Side-chain swaps in a nanobody against an AraC/XylS-type HTH protein

The target is an HTH araC/xylS-type domain-containing protein from Oleiphilus sp. HI0043: MPLEWKAITCVSADPVTAEMAAQQCKNELNRLMESRTLSDKVNELILSSVQFELSLEQTAKTLYMSKSTLIRKLKQEGKTFKLLMEDAKKKNAQYLLKKTDQKIDVIALQLGYEDVSNFGRSFKRWFGCAPSQYREG

The starting nanobody, numbered sequentially rather than by an antibody scheme, is: QVQLVESGGGLVQAGGSLRLSCAASGSTSGIRSVGWYRQAPGKERELVAAIIFIFNPTYYADSVKGRFTISRDNAKNTVYLQMNSLKPEDTAVYYCAANDPYRFQIYWGQGTQVTVSS

Here is the predicted structure of the unmutated complex.
């Protein structure tokens, strides 16, 4: 398969030798990997929020669309706001438990839970064990 | 490697106003949001206002909505909390917290006392 075939998908204008096509394709792939889907933009807002205090309605308003349009477009990407929020909380919980010595009640607050019990219940549902057991294991 | 310096606290009469500042220095390029928290004696620390640096959406607790305004001065690397129509129940130590979500870091200021007398 000639390299020009792949270079055309990566580079809009440059006539190519095999080495030039490979470099141009790599540069374009890096640029495309930096582009953002709607799910990635929503993830950025979720991760940037304080205490994960961000509603679906606020997210839609921030992205200049209606709530129903945001729901529909996320669904087209196989996502929901709820699942994106949960995934972000899971990843943060794992990191904070394993890579820091923060108290579990402080972690719960940072993730937007009213108390340790609510966090513990969610965490056990996600990972099958209590946060303290996860930190030790 | 982020330092937060809070200022603007003090004693004020009920109905009065104060403006708190949270100035950030150090490696601030990863900061994506700032929250203002308060903690009254015998109470849990609570988030009262926040701003996300992407498109600047804001959050306010119901207890302060309409009275407090969070804002940002990009040039000075500073976030402000304008507190109007202050009530005795607003008395607390106020903390700013800056979030770097990609380093999983929250940086806290040391707090500034706000006291609202009747």
């Amino acid at each position: 398969m000639p390299l020009e075939w792949k270079a055309i998908t990566c580079v809009s204008a440059d006539p190519v030798t095999a080495e030039m096509a490979a470099q141009q394709c790599k540069n374009e792939l890096n640029r495309l990997m930096e582009s953002r889907t709607l799910s990635d933009k929503v993830n950025e807002l979720i991760l940037s929020s304080v205490q994960f205090e961000l509603s679906l309605e606020q997210t839609a308003k921030t992205l200049y669309m209606s709530k129903s349009t945001l729901i529909r477009k996320l669904k087209q990407e196989g996502k929901t706001f709820k699942l994106l929020m949960e995934d972000a909380k899971k990843k943060n919980a794992q990191y904070l438990l394993k890579k820091t010595d923060q108290k579990i009640d402080v972690i719960a607050l940072q993730l937007g839970y009213e108390d340790v019990s609510n966090f513990g219940r969610s965490f056990k549902r996600w990972f099958g064990c209590a946060p303290s057991q996860y930190r030790e294991g | 490697q982020v330092q937060l310096v809070e200022s603007g606290g003090g004693l004020v009469q009920a109905g009065g106003s104060l403006r708190l500042s949270c100035a950030a220095s150090g490696s601030t390029s990863g900061i994506r949001s700032v929250g203002w928290y308060r903690q009254a004696p015998g109470k849990e620390r609570e988030l009262v206002a926040a701003i996300i640096f992407i498109f600047n959406p804001t959050y306010y607790a119901d207890s302060v909505k309409g009275r407090f305004t969070i804002s940002r001065d990009n040039a000075k690397n500073t976030v402000y909390l304008q507190m109007n129509s202050l009530k005795p129940e607003d008395t607390a130590v106020y903390y700013c917290a800056a979030n770097d979500p990609y380093r999983f870091q929250i940086y806290w200021g040391q707090g500034t006392q706000v006291t609202v007398s009747s």

All structures and effects on binding here are computed, not measured, and reflect how a structure prediction model judges the interface.

The first variant, R32V in CDR1, is predicted to impair binding severely. The binder's arginine lies against S48 in a target helix, and with valine the model cannot place the nanobody reliably. Length and positive charge disappear together, so either could matter. The starting design remains the parent.

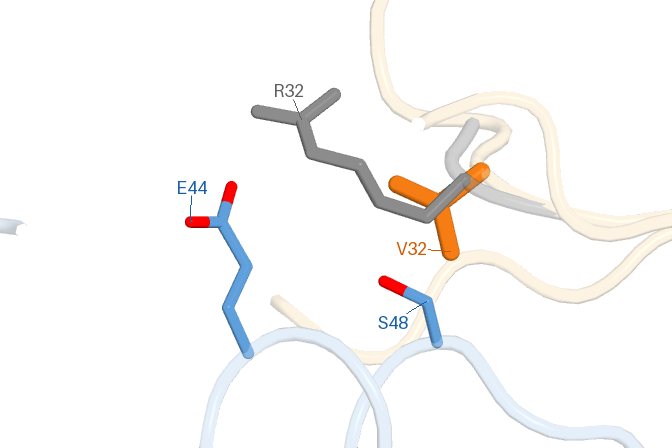
R32V near target E44 and S48, with the old side chain in gray, the new one in orange and target residues in blue. In every panel, a dashed line is a polar contact in that particular model; some don't hold up in repeat predictions, and the text doesn't count them.

F55Y in CDR2 is expected to help, and this variant becomes the parent. Phenylalanine touches target T62, while tyrosine also reaches L45 and L63. The added hydroxyl may settle the ring differently on this helical surface. Elsewhere, binder Y102 gives up its hydrogen bond to target E44, which suggests that bond is dispensable.

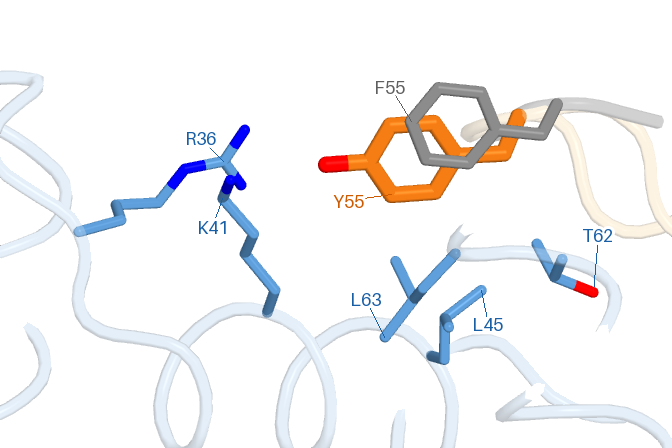
F55Y with target L45, T62 and L63.

S33Q in CDR1 ranks far lower than the parent. The serine hydrogen-bonds to the backbone of target S48, and the glutamine variant has no dependable binding mode. A backbone partner has little freedom to move aside, so the longer side chain probably cannot fit where serine does.

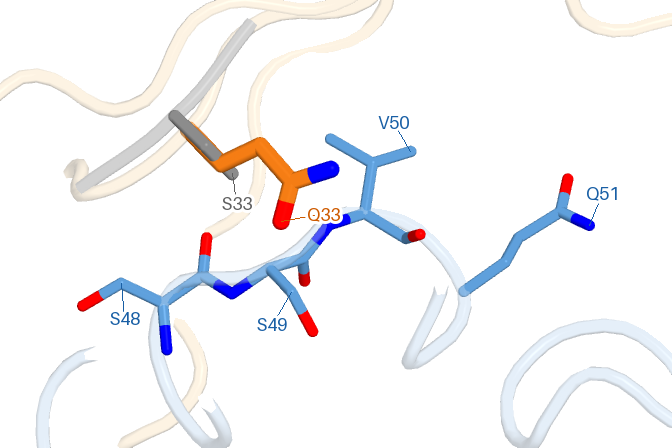
S33Q laid onto the parent's pose, with target S48, S49, V50 and Q51.

In CDR2, I52N is predicted to be very damaging. Isoleucine rests against target S48 and S49, whereas asparagine hydrogen-bonds to the S48 backbone and the nanobody shifts. Binder Y37 and R45 now meet target L109, and binder N99 bonds to the backbone of target L47. Meanwhile binder I54, Y55 and P57 lose touch with target E44, L63 and T62, respectively. The new contacts apparently cannot make up for unseating CDR2.

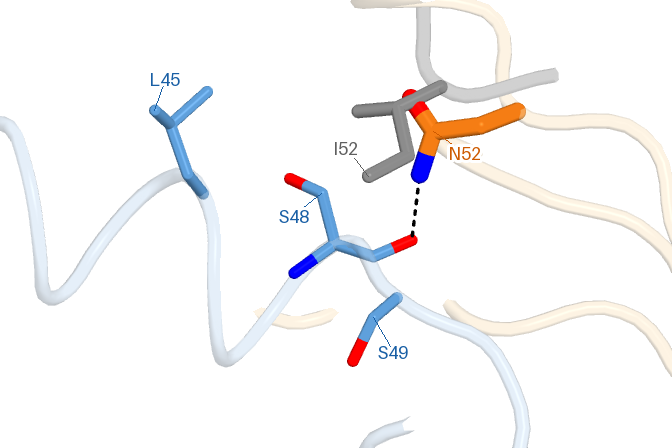
I52N beside target L45, S48 and S49.

I52R, at the same position, is expected to hurt badly. The fit against target S48 and S49 gives way to a complex too uncertain to interpret. Taken with asparagine, this suggests that the site prefers a compact nonpolar side chain, and I52 stays.

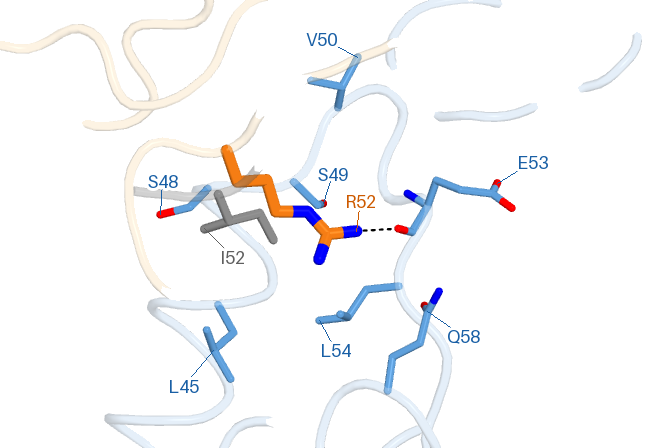
I52R among target residues including S48, S49, V50 and E53.

Y55E is predicted to be tolerated, ranking about level with the parent, which keeps its tyrosine. Glutamate retains target T62 and trades L45 and L63 for contact and a hydrogen bond with target Y64, while binder I54 picks up L45. An aromatic ring therefore seems optional. Tyrosine and glutamate both have a polar tip that phenylalanine lacks, which may be what suits this position.

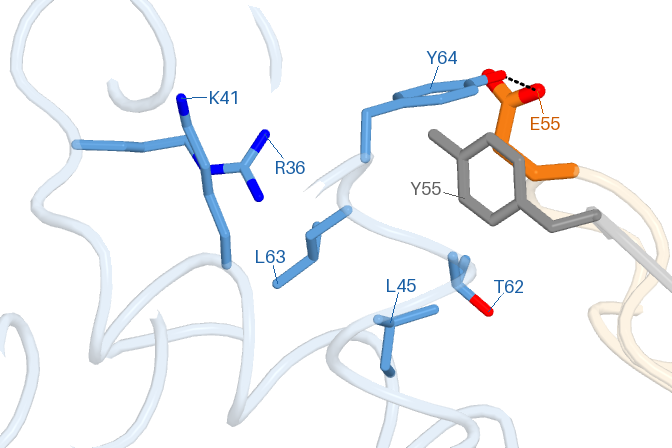
Y55E with target L45, T62, L63 and Y64.

The CDR2 swap P57H ranks much lower. Proline sits against target T62; histidine hydrogen-bonds to that residue and touches target Q58. These contacts look reasonable and do not explain the drop. One possibility is that proline's constrained backbone holds the loop in a useful shape.

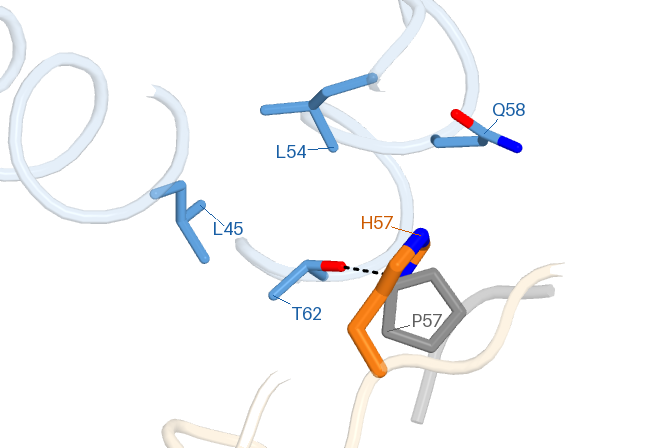
P57H next to target Q58 and T62.

In CDR3, P101M is predicted to impair binding greatly. The proline leans on target L47, and with methionine the model finds no convincing arrangement of the two proteins. Methionine is ordinarily a good partner for leucine, so hydrophobicity alone seems insufficient. Proline's compactness or rigidity is the likelier requirement.

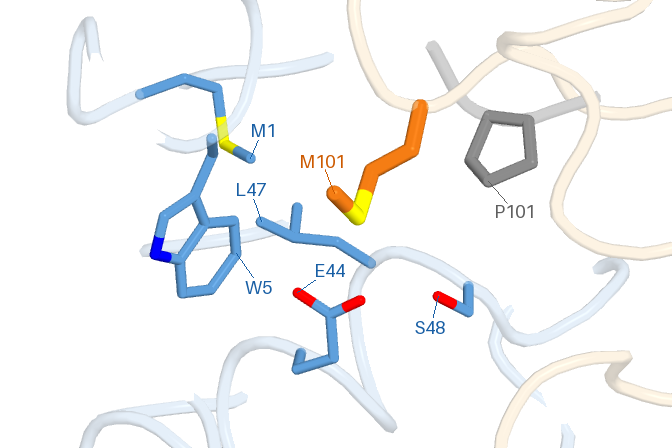
P101M with target E44, L47 and S48.

N99V, also in CDR3, is predicted to improve binding and is carried forward. In the parent, the asparagine hydrogen-bonds to the backbone of target S49. Valine instead makes nonpolar contact with target V50, a loop residue that framework positions 37, 47 and 50 or their immediate surroundings also cover, through binder Y37, L47 and the CDR2 residue A50. Adding to this hydrophobic cluster is plausibly worth more than a hydrogen bond that requires stripping water from an amide.

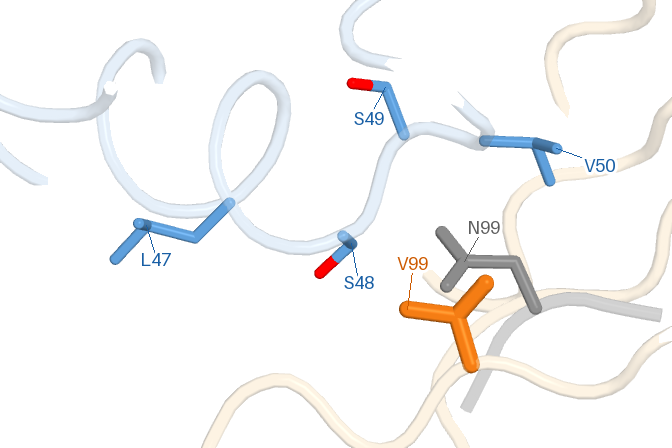
N99V alongside target L47, S48, S49 and V50.

R32Y ranks far below this new parent. Where arginine lies along target S48, tyrosine leaves the nanobody's placement uncertain. Since neither a small branched residue nor a large aromatic one substitutes, bulk alone is unlikely to be what arginine supplies.

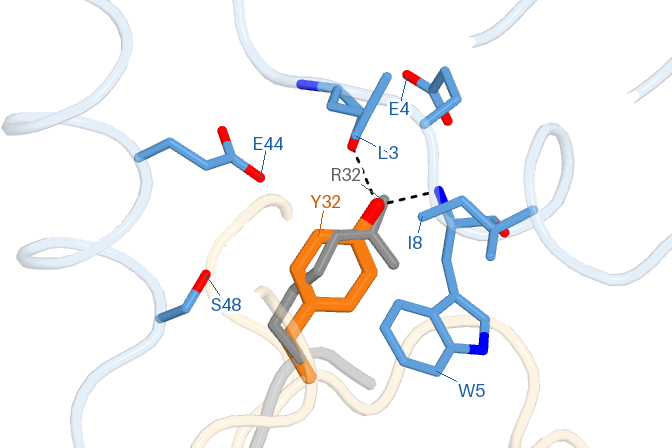
R32Y with target E4, W5, E44 and S48.

P101E is expected to hurt a great deal. As with methionine, replacing the proline that meets target L47 yields no trustworthy complex. A carboxylate beside leucine may carry its own penalty, but the simplest reading of both variants is that CDR3 depends on the proline ring.

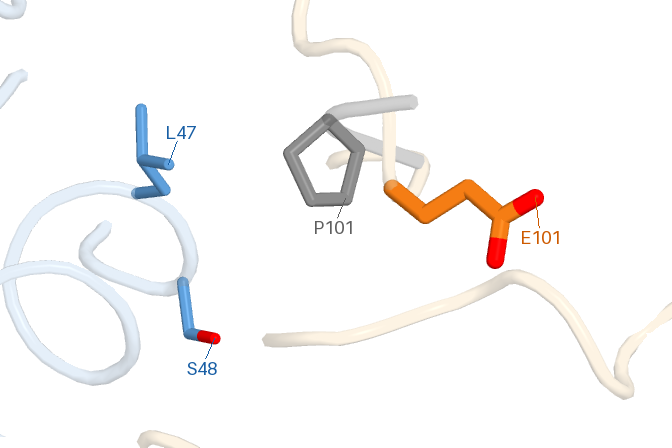
P101E beside target L47 and S48.

R32K is predicted to be roughly neutral, and the parent keeps arginine. Lysine preserves the contact with target S48. Set against valine and tyrosine, this points to a need for a long, flexible, positively charged side chain. Nearby target acids such as E44 could favor that charge, although no salt bridge is modelled for either residue.

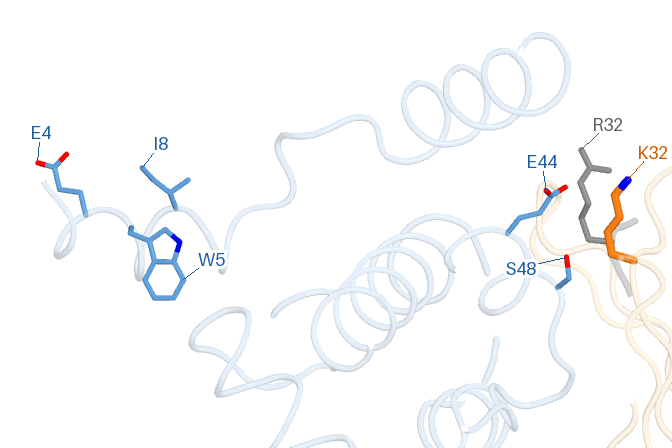
R32K near target E4, W5, E44 and S48.

Y59R in CDR2 is predicted to be strongly damaging. Tyrosine lies against target E53; arginine keeps that contact, adds a salt bridge to it and reaches target Q58. However, binder L47 and A50 both come away from target V50. The charge pair seems to be poor compensation for loosening the hydrophobic cluster.

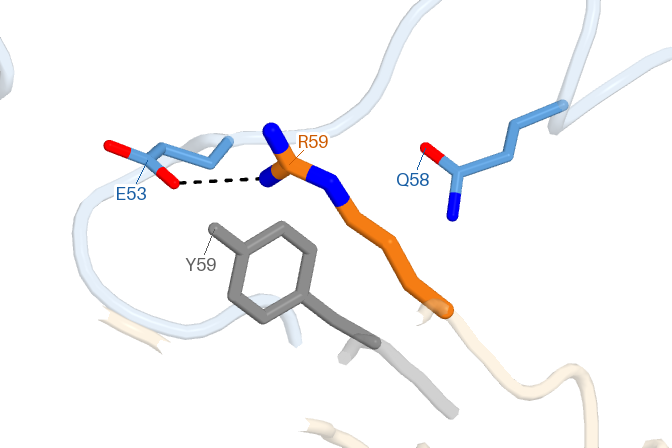
Y59R with target E53 and Q58.

F104Y in CDR3 ranks higher and becomes the parent. Both rings rest on N92 and Y95 in a target helix, so the contacts do not account for the gain. A hydroxyl may suit this partly polar surface better than a bare ring edge, but no new hydrogen bond appears.

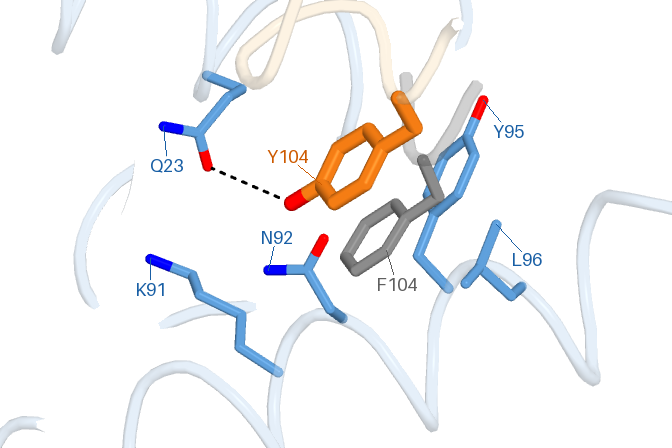
F104Y with target K91, N92, Y95 and L96.

I106T, further along CDR3, is expected to hurt, so isoleucine stays. Threonine still touches target Q110, but the nanobody shifts. Binder Y59 gains target Q58, while binder L47 and A50 lose target V50 and binder I52 loses target S48. The larger nonpolar side chain may help set an orientation on which those distant contacts depend.

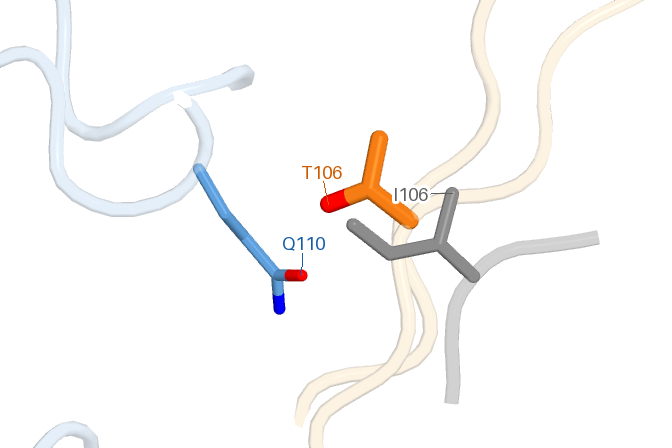
I106T next to target Q110.

The best design carries F55Y, N99V and F104Y, ranks far higher than the start and has a confidently predicted interface. Its sequence is: QVQLVESGGGLVQAGGSLRLSCAASGSTSGIRSVGWYRQAPGKERELVAAIIFIYNPTYYADSVKGRFTISRDNAKNTVYLQMNSLKPEDTAVYYCAAVDPYRYQIYWGQGTQVTVSS

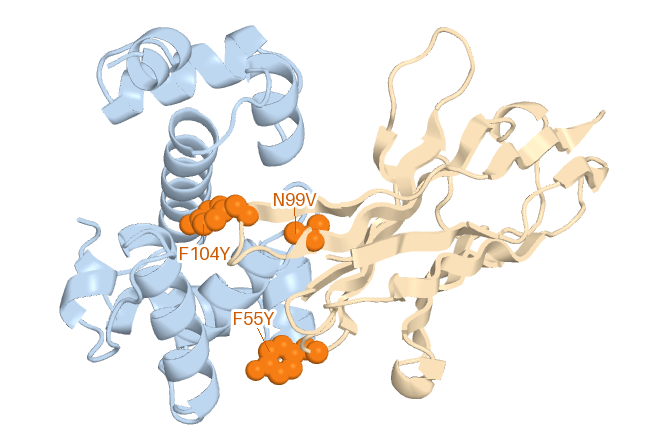
The whole final complex, with the target in pale blue, the binder in pale orange and the side chains changed by F55Y, N99V and F104Y as orange spheres.

The predictions favor a binder that fits closely around the target stretch from L47 to Q51, where a helix runs into a loop. Target V50 is best surrounded by hydrophobic surface from binder Y37, L47, A50 and V99, with Y37 also hydrogen-bonding to target Q51. Around target S48, the preferred binder residues are arginine or lysine at 32, a small serine at 33 to bond with the backbone, and a nonpolar isoleucine at 52. Prolines are favored at binder 101 and 57, against target L47 and T62.

Farther out, the predictions favor binder tyrosines at 59, against target E53, and at 104, against target N92 and Y95, along with isoleucine at 106 against target Q110. Binder position 55 is more permissive, with tyrosine preferred to phenylalanine and glutamate doing about as well as tyrosine. The swaps to avoid are those that remove either proline, lengthen residue 33, put an uncharged residue at 32 or make 52 or 106 polar. A new hydrogen bond or salt bridge is not enough to improve predicted binding here, particularly when it comes at the cost of packing around target V50 or along CDR2.